# Tuning a nanobody against an Spx/MgsR family regulator

The target is an Spx/MgsR family RNA polymerase-binding regulatory protein: MTTTIYGIPNCQTVQKALKWLDNNNIAYTFWDYKKLGIDKSHLEKWCNMHTWQKVLNQSGMMWRKASPEAKEKVIDQASAIEYMITTPTSIKRPIIESDSKIVIGFNPESYATIFG

The starting binder is a nanobody (VHH) of 126 residues: EVQLLESGGGLVQAGDSLRLSCAASGRTFSVLVMGWFRQAPGKEREFVAAIGPIGSSTYYADSVKGRFTISRDNAKNTVYLQMNSLKPEDTAIYYCAASEIGLPSRLRRLSLYSYWGQGTQVTVSS

The predicted pose of the binder on its target:
Amino acid sequence: MTTTIYGIPNCQTVQKALKWLDNNNIAYTFWDYKKLGIDKSHLEKWCNMHTWQKVLNQSGMMWRKASPEAKEKVIDQASAIEYMITTPTSIKRPIIESDSKIVIGFNPESYATIFG
Amino acid sequence: EVQLLESGGGLVQAGDSLRLSCAASGRTFSVLVMGWFRQAPGKEREFVAAIGPIGSSTYYADSVKGRFTISRDNAKNTVYLQMNSLKPEDTAIYYCAASEIGLPSRLRRLSLYSYWGQGTQVTVSS
């Protein structure tokens, strides 16, 4: 079982998820997508599994401060992915990928089901 | 690849304090589990302390708990080991180690760590 957690270092929900994985002795790698970026193929996989609306953080400060022109251009999966590649802090965090399963956000019930 | 360089070792008296540093280069430091191990003359390398990615969790060998503190500064790509109330049995070469894998049940094992420093000598005289 290969588990990767994606996020940024200074995020409380990412820290909660890491603590959950540690407390449950789940092996993982951590991907800091603010520093390392995220490629199109990962975003496509996540949006295919969950929809782009769930992957893009439209309730955060980054989105609220985005220009009206930027917001108007984000109308579908392709445009959302282009936006998230250039603005990785707009991606919801954390995202946990384990084999073929993808969980968006800190969701201990989903984690318990996947890691069982 | 990750390169690790320890510093801060030396000769001290029992009861003294000493802070070791380990500078990391190569990969993004924030994703790494960082650890300290030590090897006394004639003994096997043993676990001292570990700290999870971004500083999420810390772990200690029973023999150093309460005396040693591991910390990290992600802006400086550096992990530290603050060693207080040093004893002669703390005399060893101290090694910095790193892994891309978080797994608390294996953090005490050498085999989890893919990257190692050259070590720094700590000598505690009575």

Numbering is sequential along each chain, with no antibody scheme applied. Nothing here is measured experimentally: both structures and binding effects are computational predictions.

The site centers on a target strand containing Thr29 and Phe30, flanked by loops and helices. The nanobody's CDR1 loop reaches target Phe30, Asp32, Lys35 and Leu36. CDR2 covers a hydrophobic patch of Pro9, Leu18, Tyr28 and Phe30. CDR3 lies along target Asp22, Asn25 and Ala27, with binder Gly102 hydrogen bonding to target Tyr28, backbone to backbone.

Each design mutates the parent sequence, meaning the best so far, and is compared with it.

## 1. Pro53Tyr, Ile54Val and Leu103Asn

Combining Pro53Tyr, Ile54Val and Leu103Asn gives a much poorer predicted binder. In the parent sequence, Pro53 and Ile54 cover the hydrophobic patch, while Leu103 rests against target Asn25 and Ala27. The variant has no reliable pose, so disrupted packing in CDR2 and CDR3 is only a plausible explanation.

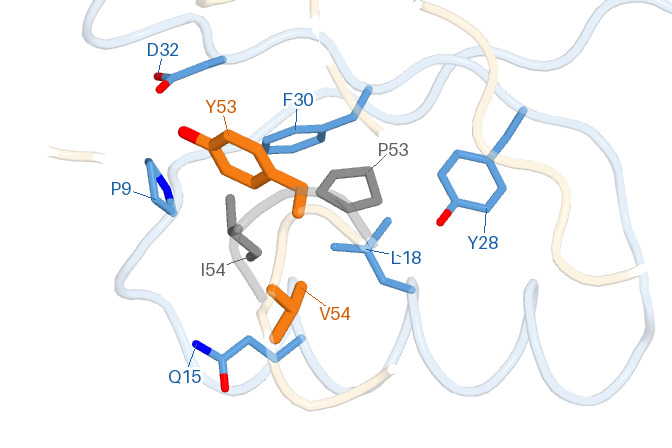
Ile54Val and Pro53Tyr overlaid on the parent pose near target Pro9, Leu18, Tyr28 and Phe30, with old side chains gray, new ones orange and target residues blue. These views use one predicted model apiece and draw its polar contacts as dashes; a bond that most other predictions lack is treated as absent in the text.

## 2. Ile101Val and Gly102Phe

With Ile101Val and Gly102Phe in CDR3, predicted affinity decreases sharply. Binder Ile101 only grazes target Tyr28, whereas Gly102 bonds to its backbone. A phenyl ring might crowd such a close approach, but the model cannot place this variant confidently.

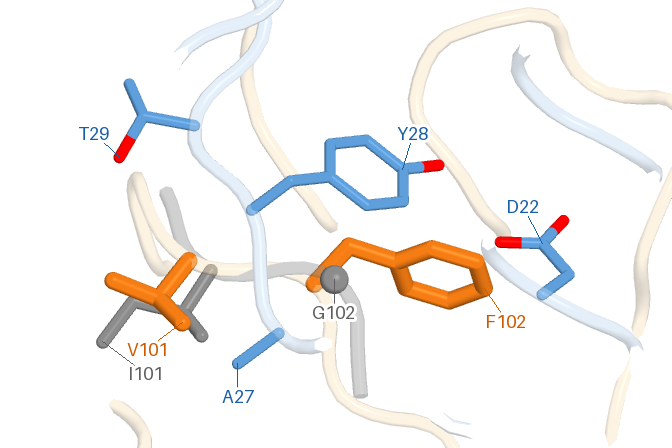
Gly102Phe and Ile101Val beside target Asp22, Ala27, Tyr28 and Thr29.

## 3. Leu103Ile

On its own, Leu103Ile underperforms in silico. The original leucine lies against target Asn25 and Ala27, and the new pose is uncertain. Isoleucine is similarly hydrophobic but branches nearer the backbone, suggesting that shape matters against this loop.

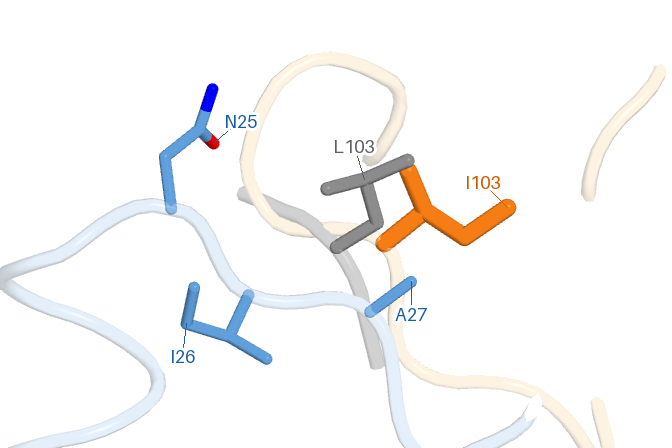
Leu103Ile next to target Asn25, Ile26 and Ala27.

## 4. Pro53Val and Glu100Thr

The predicted effect of Pro53Val with Glu100Thr is positive, and both enter the parent sequence. In CDR2, Val53 keeps proline's contact with target Phe30 but gives up Tyr28, and binder Ser56 leaves target Leu18. In CDR3, Thr100 only skims the target, as glutamate did.

These contacts do not explain the gain. Freeing the backbone from proline or removing a charge near the interface could each contribute.

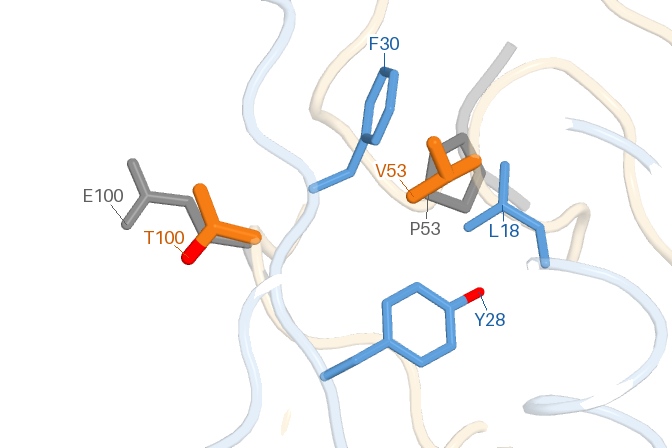
Pro53Val and Glu100Thr with target Leu18, Tyr28 and Phe30.

## 5. Leu103Asp

Leu103Asp makes the nanobody less likely to bind, by the model. Aspartate still touches target Ala27 but loses leucine's packing against Asn25, and binder Ser105 loses its backbone hydrogen bond to that asparagine. A short, charged side chain seems a poor cover for this uncharged stretch of loop.

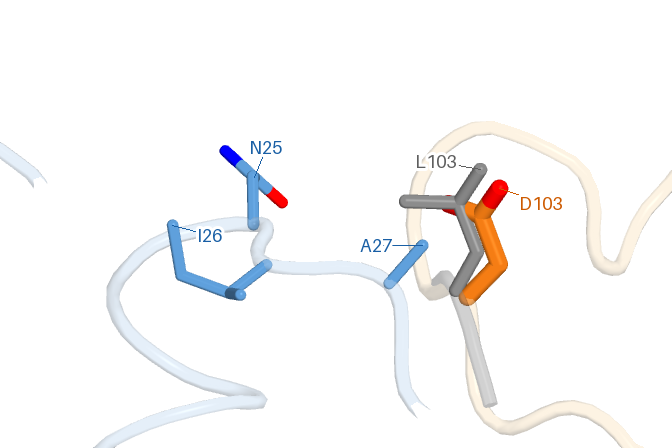
Leu103Asp beside target Asn25, Ile26 and Ala27.

## 6. Gly55Leu

Predicted affinity increases with Gly55Leu, which is carried forward. Glycine makes no lasting contact from this CDR2 position, whereas leucine reaches Gln15, Leu18 and Lys19 on a target helix. It probably extends the hydrophobic interface, since even glutamine and lysine offer nonpolar stems to pack against.

The pose also shifts. Binder Phe29 gains contact with target Thr29 and Trp31, and binder Ser30 trades its hydrogen bond to target Asp32 for a backbone bond with Phe30.

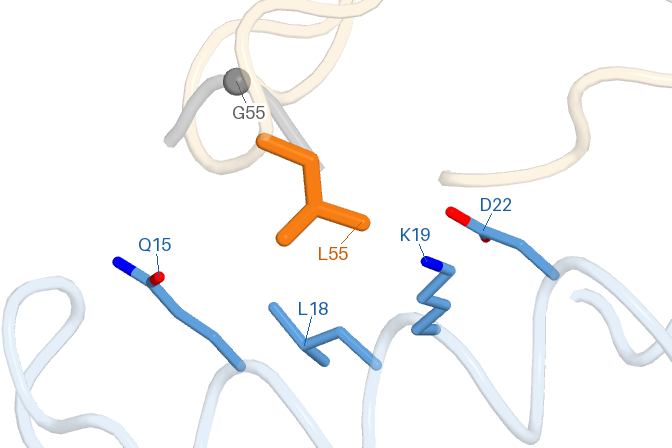
Gly55Leu with target Gln15, Leu18, Lys19 and Asp22.

## 7. Leu55Asn and Gly102Tyr

Together, Leu55Asn and Gly102Tyr have a strongly negative predicted effect. One replaces the leucine on the target helix with a polar amide; the other adds a ring where the binder's backbone meets target Tyr28. Either could hurt, and there is no dependable pose to consult.

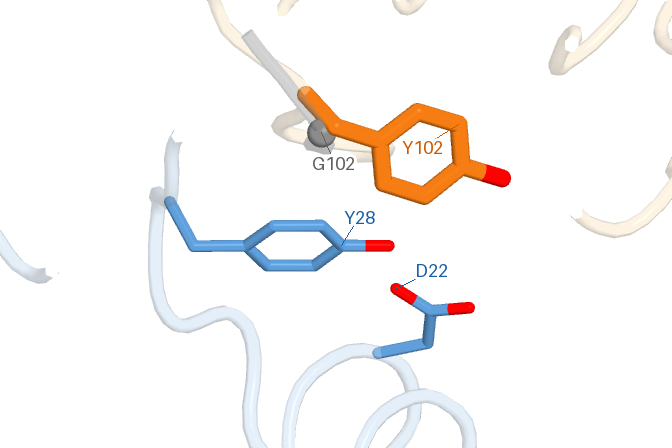
Gly102Tyr near target Asp22 and Tyr28.

## 8. Phe29Val, Gly102Gln and Ser105His

The design carrying Phe29Val, Gly102Gln and Ser105His underperforms badly in silico. In CDR1, valine loses the ring's packing against target Thr29, Phe30 and Trp31, and binder Ser30 loses its backbone bond. In CDR3, Gln102 keeps the bond to target Tyr28 and adds one to Asp22, while His105 settles against target Asn25. The CDR1 losses may outweigh these gains, or glutamine may carry its own cost.

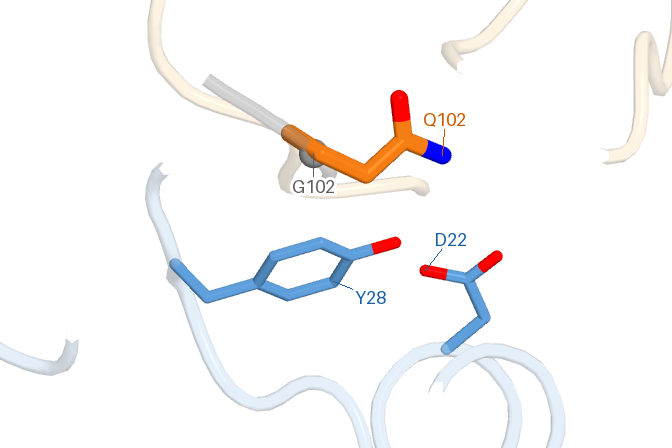
Gly102Gln with target Asp22 and Tyr28.

## 9. Leu32Tyr, Thr100Arg and Leu103Lys

Leu32Tyr, Thr100Arg and Leu103Lys produce a far poorer predicted binder. Binder Leu32 sits against target Tyr28, Thr29 and Phe30, but tyrosine finds no stable contact in the shifted pose. Binder Arg100 bonds to the backbone of target Phe30, and binder Lys103 retains leucine's partners. Lost packing on the strand is a possible cause, though the added charges may also matter.

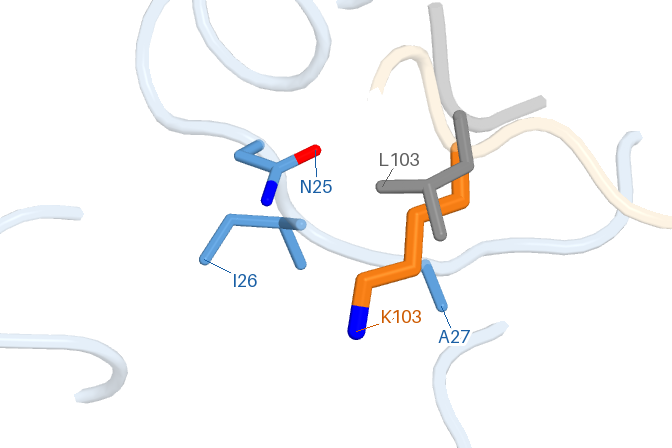
Leu103Lys alongside target Asn25, Ile26 and Ala27.

## 10. Ile54Ser and Ile101Leu

Pairing Ile54Ser with Ile101Leu decreases predicted affinity. Binder Ile54 spans target Pro9, Gln15, Leu18 and Phe30. Serine hydrogen bonds to Gln15 and still touches Leu18, but loses the others as the pose shifts. Binder position 101 remains peripheral, so reduced hydrophobic coverage at 54 looks the likelier cause.

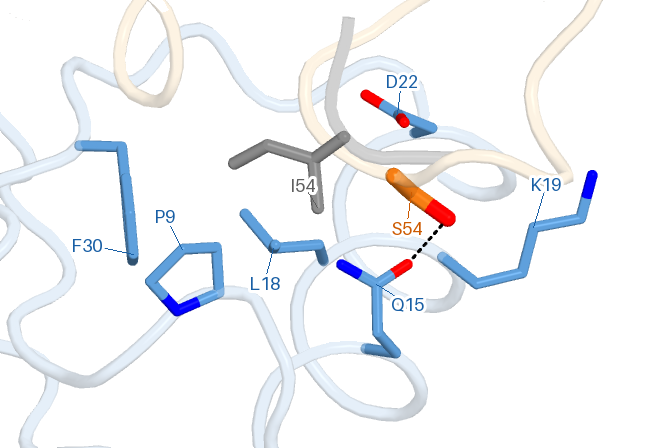
Ile54Ser among target Pro9, Gln15, Leu18 and Phe30.

## 11. Phe29Tyr, Ile54Leu and Gly102Leu

With Phe29Tyr, Ile54Leu and Gly102Leu, the model finds binding less likely. Binder Tyr29 moves from the target strand to Leu36, and binder Leu54 holds target Leu18 and Phe30 but drops Pro9 and Gln15. Binder Leu102 keeps the backbone bond with target Tyr28 and packs against it. Isoleucine may fit the patch better than leucine, although this design cannot isolate that effect.

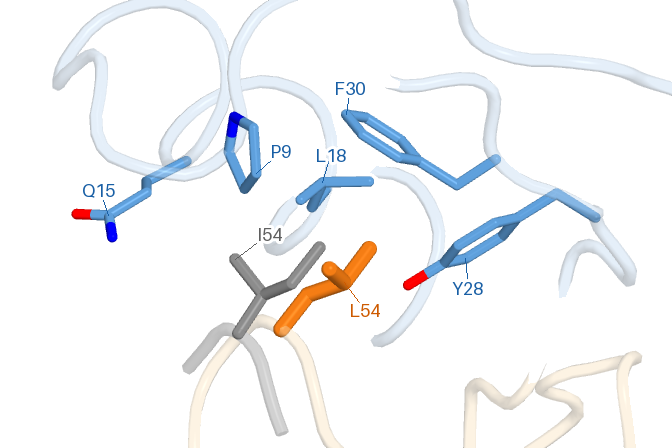
Ile54Leu with target Pro9, Gln15, Leu18 and Phe30.

## 12. Arg27Phe and Leu55Gly

The predicted effect of Arg27Phe with Leu55Gly is negative. Binder Arg27 only brushes target Lys35 and Leu36, so little contact is lost when phenylalanine fails to engage. Returning to glycine at 55 removes the packing on target Gln15, Leu18 and Lys19, and CDR1 contacts gained in design 6 disappear. That reversal supports a role for Leu55.

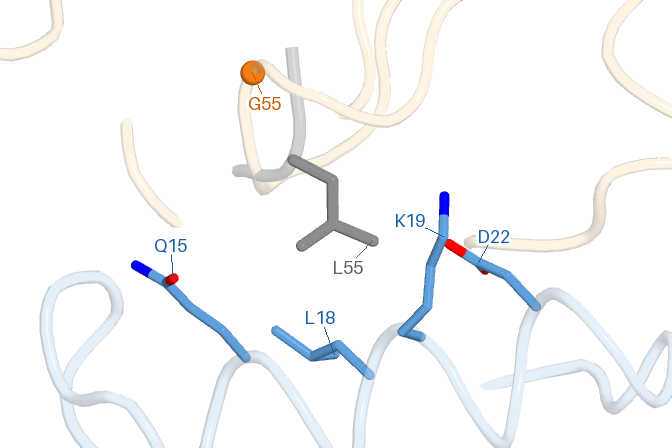
Leu55Gly facing target Gln15, Leu18, Lys19 and Asp22.

## 13. Leu32Ser and Leu55Val

Predicted affinity falls steeply with Leu32Ser and Leu55Val. Serine hardly reaches target Tyr28 and Phe30, where leucine packed, and valine keeps only Leu18 on the target helix. Both replacements appear too short for the surfaces the leucines cover, though their separate costs are unknown.

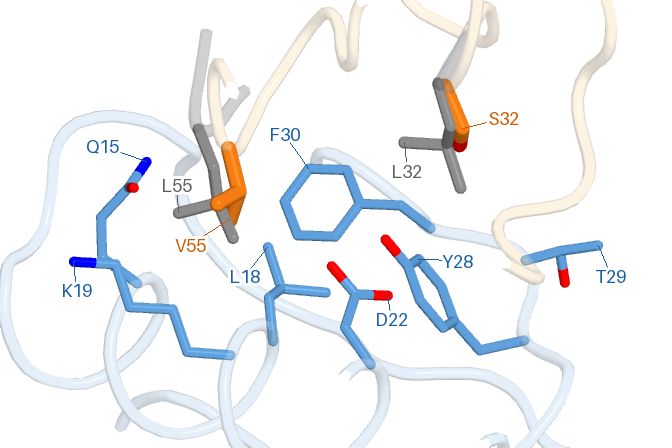
Leu55Val and Leu32Ser with target Gln15, Leu18, Lys19, Tyr28, Thr29 and Phe30.

## 14. Gly102Phe

Gly102Phe alone yields a much poorer predicted binder. The backbone bond to target Tyr28 survives and the ring adds packing on Asp22 and Tyr28, while binder Phe29 loses target Thr29. These changes hardly account for so large a drop. Glycine may allow a backbone shape or close approach that becomes strained with a larger residue.

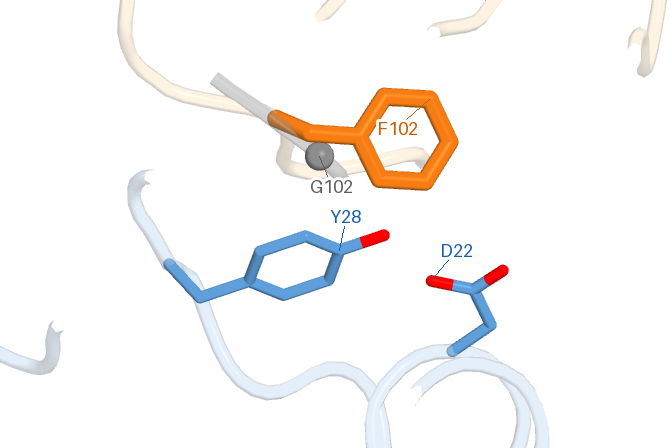
Gly102Phe beside target Asp22 and Tyr28.

## 15. Phe29Met, Gly52Gln and Pro104Ala

The combination of Phe29Met, Gly52Gln and Pro104Ala outperforms the parent sequence in silico and replaces it. Binder Met29 lies against target Lys35 and Leu36 instead of the strand, and binder Ser30 loses its backbone bond. In CDR2, Gln52 hydrogen bonds to target Asp22 where glycine had no regular partner. Binder Ala104 keeps proline's contact with Asp22.

Flexible methionine plausibly suits the leucine and the lysine's stem, and an amide complements a carboxylate, but no single mutation can take the credit.

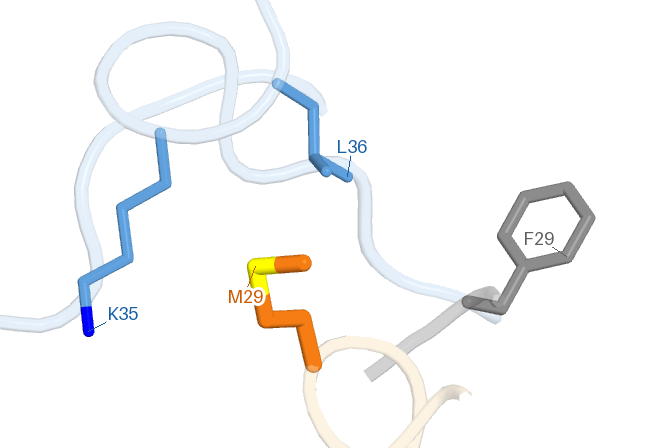
Phe29Met near target Lys35 and Leu36, with the old binder overlaid on the new pose.

## 16. Leu32Tyr and Gly102Gln

Leu32Tyr plus Gly102Gln is far less likely to bind, by the model. Tyrosine packs on target Phe30 and bonds to its backbone, but loses leucine's contacts with Tyr28 and Thr29. Glutamine preserves the bond to target Tyr28 and adds one to Asp22. The new hydrogen bonds apparently cannot compensate for replacing the leucine, the glycine or both.

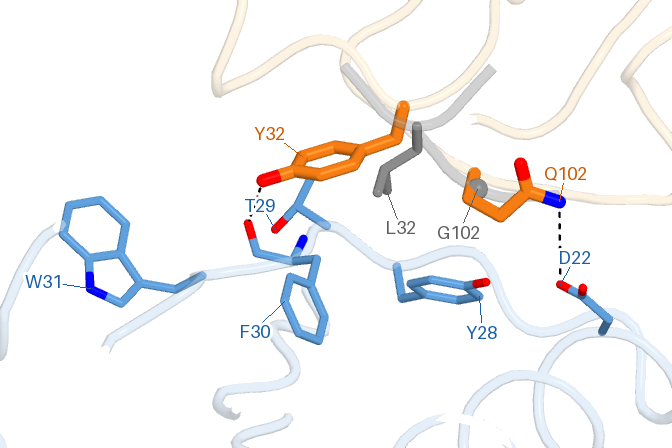
Gly102Gln and Leu32Tyr with target Asp22, Tyr28, Thr29 and Phe30.

## 17. Ile54Phe, Leu55Phe and Thr100Gly

For Ile54Phe, Leu55Phe and Thr100Gly, the predicted effect is strongly negative. Both rings keep most of the earlier contacts but lose target Gln15, while binder position 100 stays marginal. Binder Met29 also leaves target Lys35, and binder Ala104 leaves target Asp22. Adjacent rings may be too bulky to seat well, or glycine may loosen CDR3.

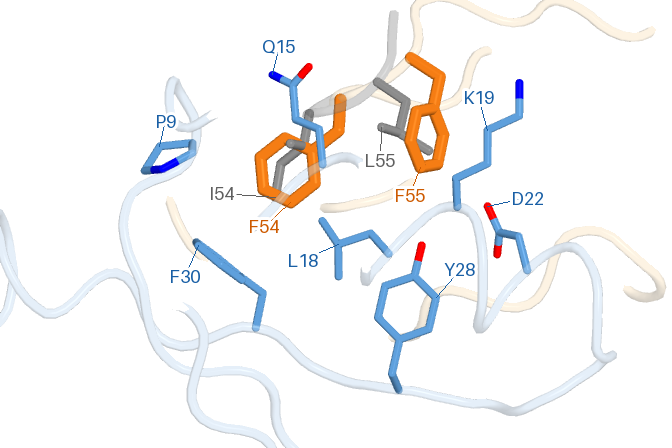
Ile54Phe and Leu55Phe among target Pro9, Gln15, Leu18, Lys19 and Phe30.

## The resulting nanobody

Design 15 is the best overall and a far better predicted binder than the start. It carries Phe29Met, Gly52Gln, Pro53Val, Gly55Leu, Glu100Thr and Pro104Ala.

Its sequence is: EVQLLESGGGLVQAGDSLRLSCAASGRTMSVLVMGWFRQAPGKEREFVAAIQVILSSTYYADSVKGRFTISRDNAKNTVYLQMNSLKPEDTAIYYCAASTIGLASRLRRLSLYSYWGQGTQVTVSS

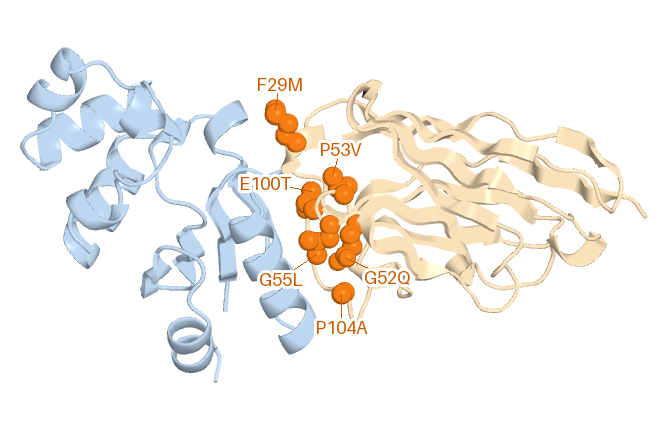
The whole final complex, with the target pale blue, the binder pale orange and side chains that differ from the start as orange spheres.

## What this target wants from a binder

The predictions favor medium-sized aliphatic side chains across the core: binder Ile54 on target Pro9, Gln15, Leu18 and Phe30, binder Leu55 on the helix at Gln15, Leu18 and Lys19, and binder Leu32 on target Tyr28 through Phe30. The evidence is clearest for Leu55, which improves the prediction alone. Designs with smaller, polar or aromatic replacements at these positions fare worse, though all carry other mutations.

In CDR3, the model prefers Gly102 against the backbone of target Tyr28, and Leu103 against target Asn25 and Ala27. Every design replacing either underperforms, even the conservative Leu103Ile. Binder Ser105 adds a hydrogen bond to target Asn25.

Around this core, the predictions favor flexible Met29 against target Lys35 and Leu36, with hydrogen-bonding Gln52 and small Ala104 at target Asp22. These binder residues are supported only as a group, as are Val53 and Thr100.

The changes to avoid, by the model, are adding bulk at binder position 102, putting charge at 103 and trading well-fitted hydrophobic packing for extra hydrogen bonds.